Side-chain recognition between a minibinder and Cmr5

The target was Cmr5, a bacterial CRISPR type III-B/RAMP module-associated protein: MKNLDYFAAKSGQKILAALESMDKKELEKLINDILLVLHGNGVYACILYLYAREKKKTETAEKLAKEMLGSVRESLGIDFEDLNEKMNNPEDVLRVVNEKICNNTGSLFLVKDLWERTLVYARYGAKAKVKN

The starting design was a 66-residue minibinder: SDAAELLEGLSDEQIEKLAKFLLREARRAFGGPDPDDDEDLEDFDDEEEFSPEEEEFAFRIADLMR

Backbone model:
């Protein structure tokens, strides 16, 4: 089994890099809210929430989803097929999450664990960020 | 998949309401202090009125998404 903690730390740094221009307090709130929804409601709900919350700032949702799904691909070898083309369409992203992750209890558990760790690491990184 | 079928007929507005419900319930169950003192920005989790029917539906979908 691949080391999920390694991939979680890596994807946490990629999220911070992708959202480096975001206000520190906005970034902390965003990460924390997504983590809460993930923990309480699961993987599918997390993605649904992300796109619904960021409806007016779809670039933010796209960047986050890209890094989170990219981490799943790197750590678990799951191929989402044309992922970059799907990022701006929440319905397409939710469909591949359902088909590639949620259809298998093992994958579902591992992805939830991976993303919880990822978001914890990203949150710590956001707290350490120099205020813009 | 069952959650995906239930979501298929929802409007964008209903999906946003569901997303607010998901956060509210997660905060109730696991959340810490509300950070609103340091966050003067528009907040996605603005209070929404949920009818009993809306709450029952939202709980059902949330359970299926777990």
């Amino acid at each position: 089994m691949k080391n999920l903690d390694y991939f979680a730390a890596k994807s946490g740094q990629k999220i911070l890099a992708a959202l480096e221009s975001m206000d520190k307090k906005e970034l902390e709130k965003l990460i924390n809210d997504i983590l809460l929804v993930l923990h309480g409601n699961g993987v599918y709900a997390c993605i649904l929430y992300l796109y619904a919350r960021e409806k007016k700032k779809t670039e933010t949702a796209e960047k986050l989803a890209k890094e989170m799904l990219g981490s799943v691909r790197e750590s678990l070898g799951i191929d989402f097929e044309d992922l970059n083309e799907k990022m701006n369409n929440p319905e397409d992203v939710l469909r591949v999450v359902n088909e590639k992750i949620c259809n298998n209890t093992g994958s579902l558990f591992l992805v939830k664990d991976l993303w919880e760790r990822t978001l914890v690491y990203a949150r710590y990184g956001a707290k350490a960020k120099v205020k813009n | 998949s069952d959650a995906a079928e239930l979501l298929e007929g929802l409007s964008d507005e209903q999906i946003e309401k569901l997303a607010k419900f998901l956060l509210r319930e997660a905060r109730r169950a696991f959340g810490g202090p509300d950070p609103d003192d340091d966050e003067d920005l528009e907040d996605f989790d603005d209070e929404e009125e949920f009818s009993p029917e809306e709450e029952e539906f939202a709980f059902r979908i949330a359970d299926l998404m777990r």

The site was a largely helical surface where target Y44, A45, L48, Y49 and A52 offered nonpolar packing, bordered by polar and charged residues. The binder laid its second helix across this surface, with further contacts from its first and third helices and its loops. All structures and binding effects described here were computed, not measured. Each trial was built on and compared with the reference, the best design up to that point.

In trial 1, A26S+A62I was predicted to bind more weakly than the starting design. Binder A26, in the second helix, had packed against target L36. Serine kept that contact and added hydrogen bonds to the L36 backbone and to target N41, but binder L22 lost its own backbone hydrogen bond to N41. The new hydroxyl may have competed with an existing interaction. Binder position 62, in the third helix, only grazed N41 with either side chain.

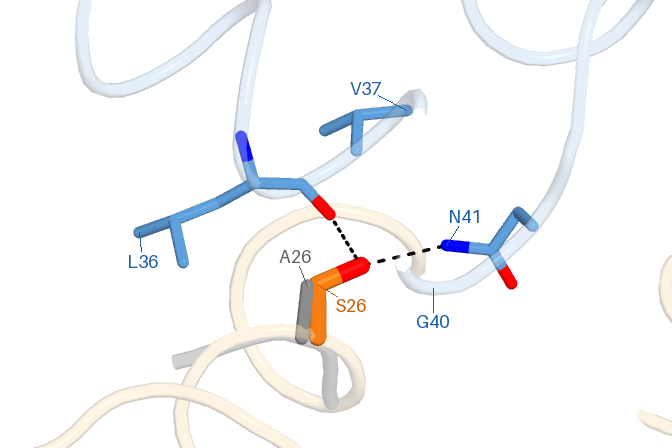
A26S beside target L36, V37, G40 and N41, with the old side chain in gray, the new one in orange and target residues in blue. The close-ups each come from a single predicted structure, whose polar contacts are dashed; a bond that most other predictions lack is treated as absent in the text.

In trial 2, I15K+A29K underperformed in silico. In the binder's second helix, I15 had brushed target L48 and A52, whereas K15 formed a salt bridge with target E91. Binder position 29 made no lasting contact before or after. Elsewhere, the binder's loop residue F44 lost its packing against target Y49, A52 and R53. The separate effects of the lysines could not be distinguished.

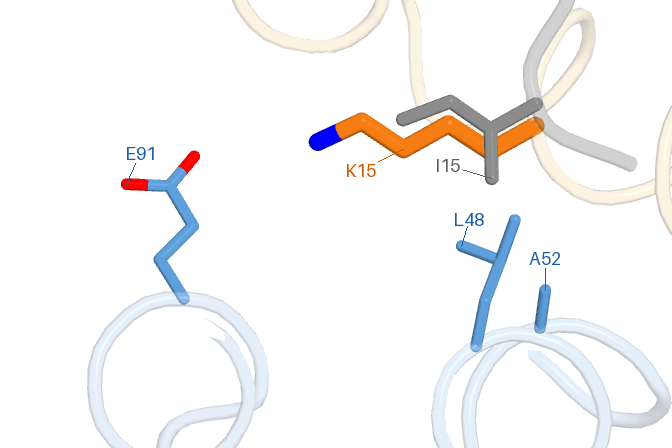
I15K with target L48, A52 and E91.

With F44Q+A62L in trial 3, predicted affinity fell. The binder's aromatic ring had covered target Y49, A52 and R53, while the polar glutamine merely approached target K29. Binder L62 now packed against target N41, and binder R66 ceased to do so. Losing the ring's nonpolar surface was a possible cause, though it was not tested alone.

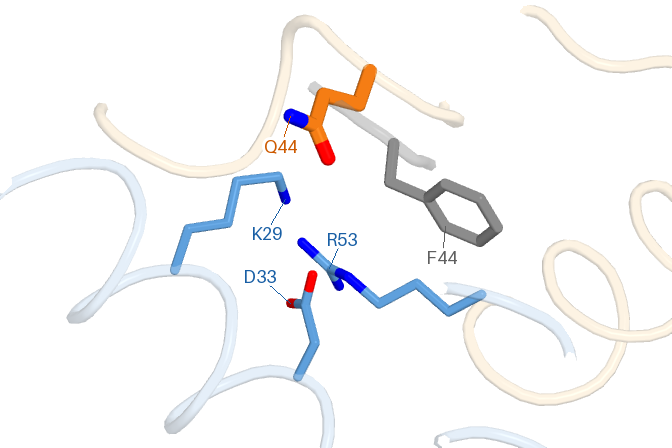
F44Q, with the old binder laid onto the new pose, near target K29, D33 and R53.

Trial 4, F44P+R66N, was expected to be a weaker binder, and its placement on the target was uncertain. It removed both the same aromatic ring and the binder's terminal arginine, which had hydrogen-bonded to the backbone of target G40 and rested against N41. Proline could also have constrained the loop. The starting design remained the reference.

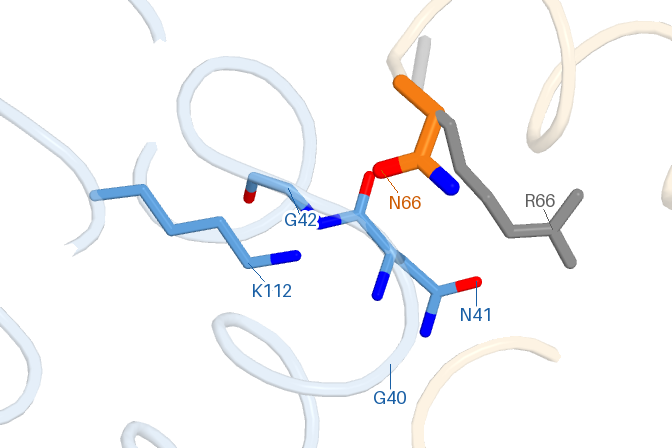
R66N near target G40, N41, G42 and K112.

In trial 5, A3L+A4D+L7M was predicted to bind more tightly and became the reference. All three substitutions lay in the binder's first helix. L3 reached target Y44, where alanine had made no stable contact. D4 replaced a marginal contact with a hydrogen bond to target N98, despite lying near the like charge of target E99. M7 preserved the leucine's packing on target Y44 and L48, and binder S1 also hydrogen-bonded to N98. Fuller cover of the tyrosine and added polar contacts plausibly worked together.

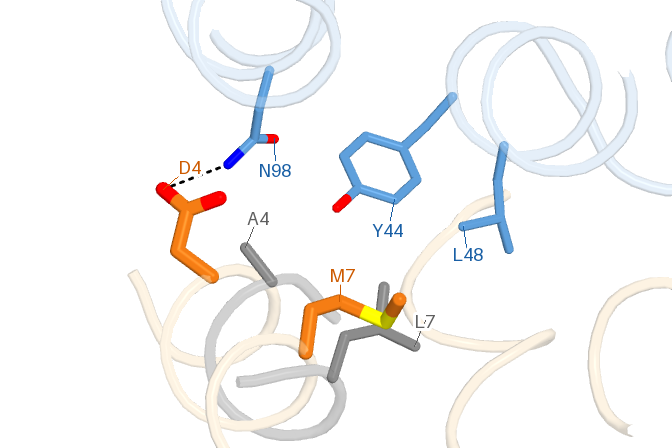
L7M and A4D with target Y44, L48 and N98.

In trial 6, E16H+D43T left predicted affinity about unchanged. In this reference, E16 of the binder's second helix had no persistent partner. Histidine hydrogen-bonded to the backbone of target A52 and lay against R53 and K55. However, binder F44 left target Y49 and A52, so gains and losses may have cancelled. In the binder's loop, T43 gave up only a faint contact with target K29.

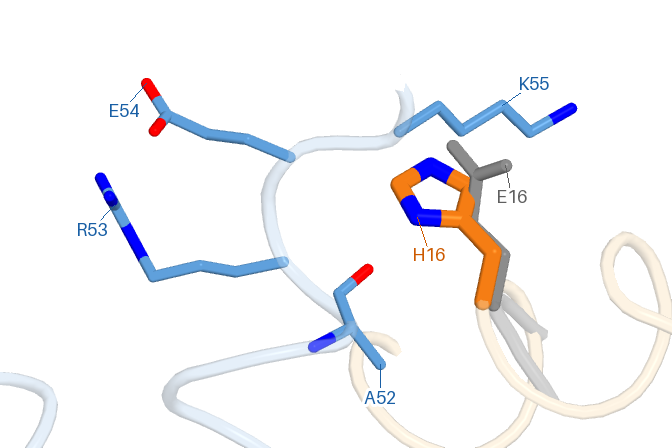
E16H with target A52, R53, E54 and K55.

In trial 7, M7V+L22V made the modelled interaction much weaker, and no reliable pose emerged. Binder M7 had packed on target Y44 and L48. Binder L22, in the second helix, had packed on target N41 and A45 and made a backbone hydrogen bond to N41. Valine is shorter than either residue and less favorable in helices, so either substitution could have loosened the fit.

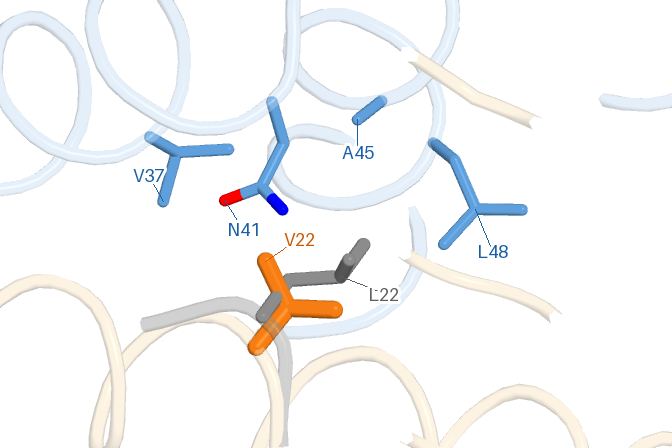
L22V with target V37, N41, A45 and L48.

Trial 8, D34N+D43S, performed about as well as the reference in silico. Both substitutions removed negative charge from the binder's loop. Position 34 had no steady partner in either form, and D43 had only skimmed target K29. Although binder E8 gained a salt bridge to target R95 and binder L41 left target K25, these loop charges appeared to matter little.

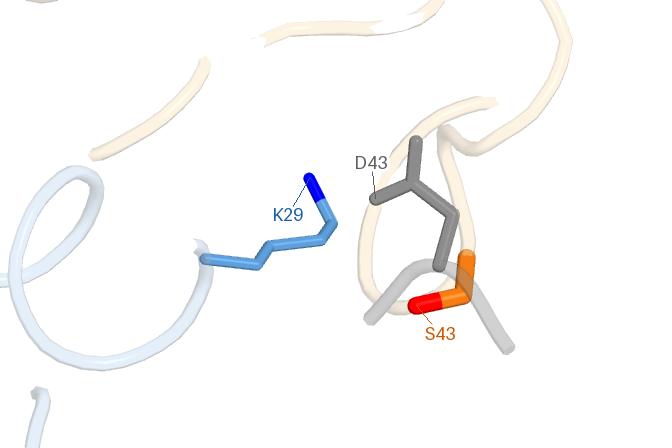
D43S near target K29.

For E16H+E42L+R66N in trial 9, predicted affinity was again essentially level. Binder H16 engaged target A52, R53 and K55 as before, and L42 lost a marginal loop contact with target K29. Binder N66 made neither of the arginine's contacts with target G40 and N41, and binder L22 lost its hydrogen bond to N41. R66 was therefore replaceable in this setting, though the histidine may have masked a cost.

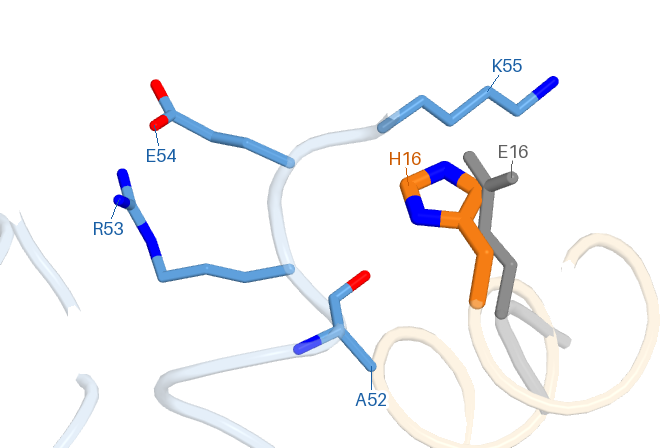
E16H beside target A52, R53, E54 and K55.

Trial 10, S1K+L3F+A19M, was predicted to bind far more weakly and could not be placed with confidence. Binder S1 had hydrogen-bonded to target N98, L3 had packed on target Y44, and A19, in the second helix, had sat against target Y49. Every replacement was larger. Crowding was a reasonable inference, particularly where a methyl group already reached the target, but no substitution was isolated.

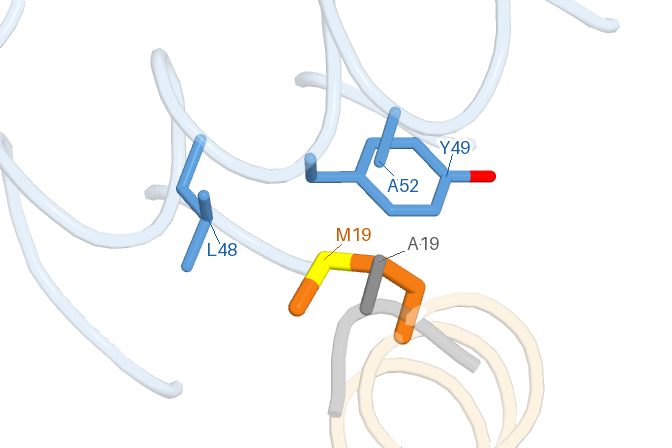
A19M with target L48, Y49 and A52.

In trial 11, I15K+E16H outperformed the reference in silico and replaced it. Binder K15 traded packing on target L48 for a salt bridge with target E91. H16, succeeding an unpaired glutamate, hydrogen-bonded to the backbones of target A52 and R53 and packed on R53 and K55. Binder F44 again left target Y49 and A52, so that packing was dispensable here. Each substitution had appeared earlier without benefit, suggesting that their value depended on each other or on the surrounding sequence.

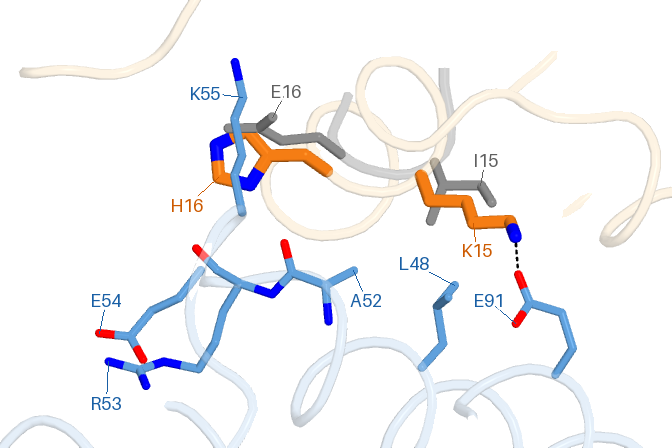
E16H and I15K with target L48, A52, R53, K55 and E91.

With L18Y+E39Q in trial 12, predicted affinity fell sharply. Binder Y18, in the second helix, still packed on target L48 as leucine had, but binder M65 lost L48 and R66 lost its packing on target N41. In the binder's loop, Q39 gave up the glutamate's salt bridge with target K25. The bulky ring may have disturbed neighboring packing, although the lost charge pair was also a candidate.

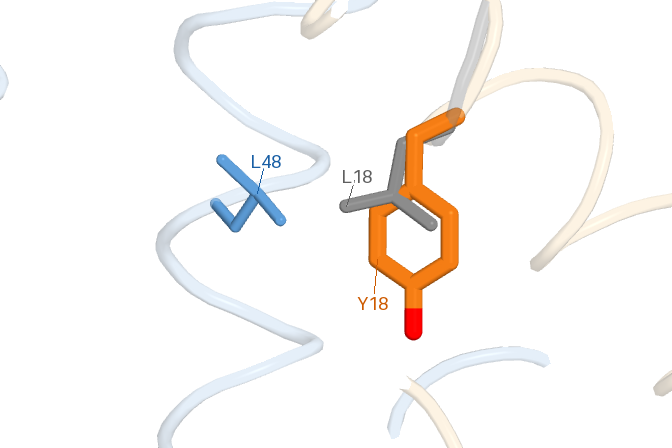
L18Y against target L48.

Trial 13, K15F+L18F+A19V, was expected to be a much weaker binder and yielded no dependable pose. It removed the lysine that paired with target E91, put another ring where binder L18 met target L48, and enlarged the alanine facing target Y49 and A52. Both lost charge pairing and excess bulk along the second helix could have contributed.

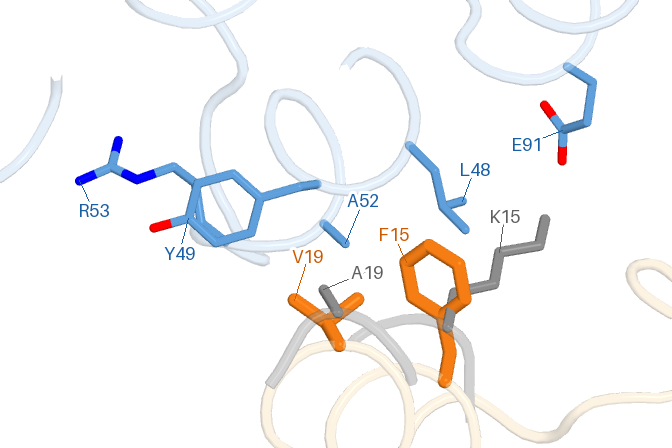
A19V and K15F with target L48, Y49, A52, R53 and E91.

In trial 14, E13F+E39Y+A62L left the modelled interaction about as strong as before. Binder F13 lost a slight contact with target K55, Y39 lost the salt bridge to target K25, and L62 packed on target N41, which alanine had hardly reached. Tolerance of the broken bridge pointed toward L18Y as the cause in trial 12, while tolerance of A62L cast suspicion on F44Q in trial 3.

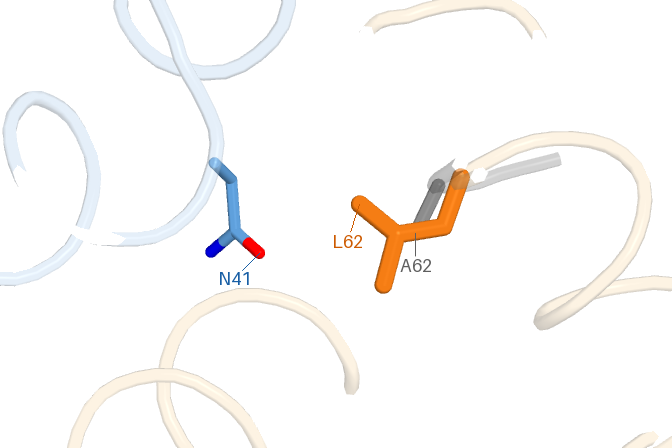
A62L beside target N41.

In trial 15, E8Q+K15A underperformed in silico. Binder E8, in the first helix, had paired with target R95, and K15 with target E91. Glutamine found no stable partner, alanine only brushed target A52, and binder D4 lost its packing on R95. Complementary charge probably mattered at this edge of the site, although the bridges were removed together.

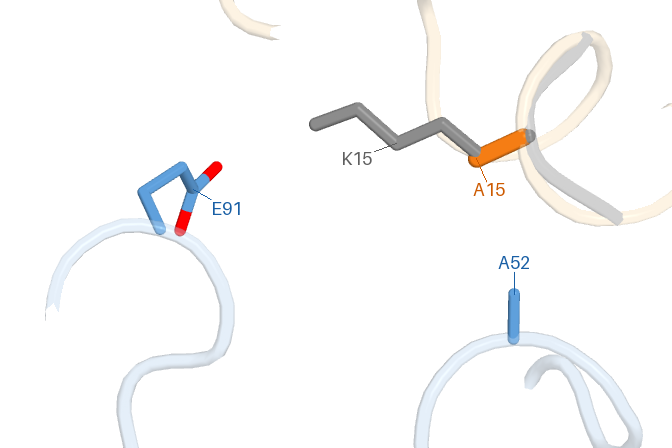
K15A with target A52 and E91.

In trial 16, M7V+L64M was predicted to bind more tightly and became the reference. Binder V7 retained packing on target Y44 and L48, while D4 gained a hydrogen bond to Y44 and was no longer close to target E99. Binder E8 also packed on target E91. Position 64, in the binder's third helix, had no lasting target contact in either form. The shorter valine may have let the first helix settle differently, though an indirect effect of M64 remained possible. Its acceptance here made L22V the likelier culprit in trial 7.

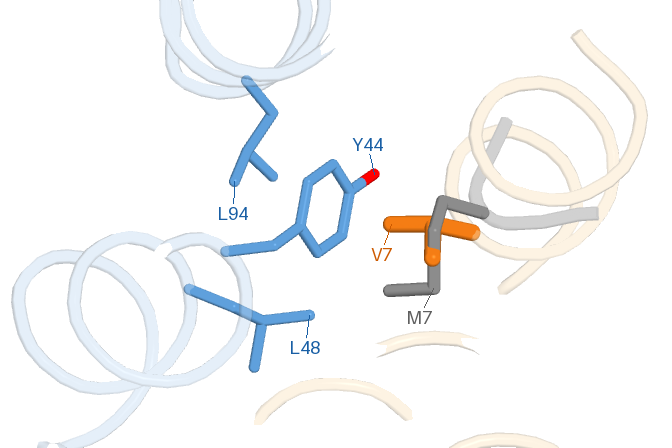
M7V with target Y44, L48 and L94.

With D4S+K15I in trial 17, the modelled interaction got weaker. Binder S4 kept a hydrogen bond to target N98 but lost the aspartate's bond to Y44 and its packing on R95 and N98. Binder I15 returned to target L48 at the expense of the E91 salt bridge. In this reference, the charged residues appeared better suited to the polar rim.

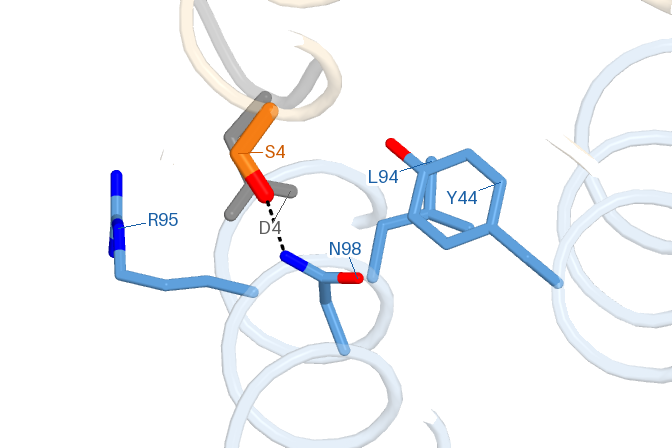
D4S with target Y44, L94, R95 and N98.

In trial 18, K17R+R27K made no appreciable difference to predicted affinity. Both lay in the binder's second helix, where position 17 had no steady target contact. Binder K27 lost the arginine's salt bridge with target D33, gained packing on target L36 and stayed near the like charge of target K29. The exchange appeared roughly even, and the reference stood.

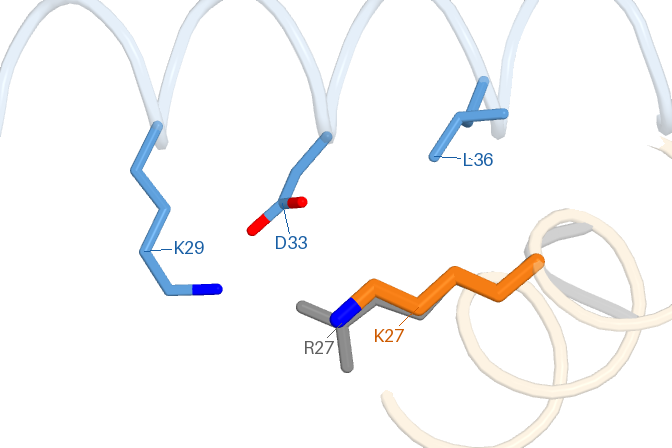
R27K with target K29, D33 and L36.

The best design overall came from trial 16. It carried A3L+A4D+L7V+I15K+E16H+L64M relative to the start, had a confidently modelled interface and was predicted to bind far more tightly.

Its sequence was: SDLDELVEGLSDEQKHKLAKFLLREARRAFGGPDPDDDEDLEDFDDEEEFSPEEEEFAFRIADMMR

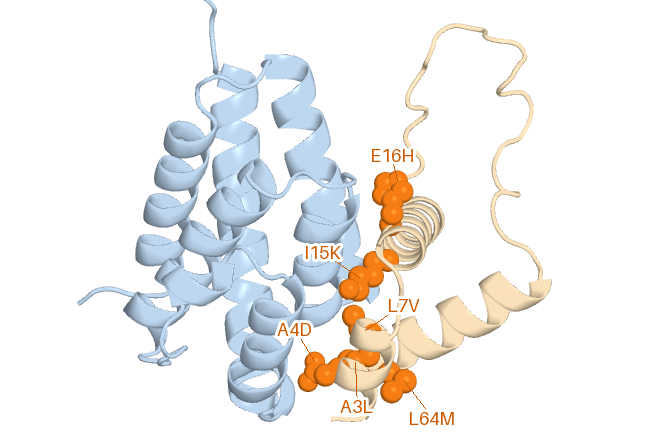
The final complex, with the target in pale blue, the binder in pale orange and side chains that differ from the start as orange spheres.

Taken together, the predictions favored a closely fitted nonpolar center. Binder L3, V7, L18 and M65 covered target Y44, A45 and L48, with A19 against target Y49 and A52, and L22 against target N41 and A45. Binder L23, A26 and F30 continued the packing toward target V37, L36 and H39, though L23 and F30 were never varied. Around this center, the predictions favored matched polar groups: binder D4 at target Y44 and N98, E8 opposite target R95, K15 opposite target E91, and H16 at the backbone of target A52 and R53. The binder's loop charges at 34, 39, 42 and 43 appeared dispensable. Since substitutions were always made in groups, the cautions remained inferences: the predictions disfavored aromatic rings at binder position 18, larger residues at 19, valine at 22, serine at 26, and stripping charge from the residues facing target E91 and R95.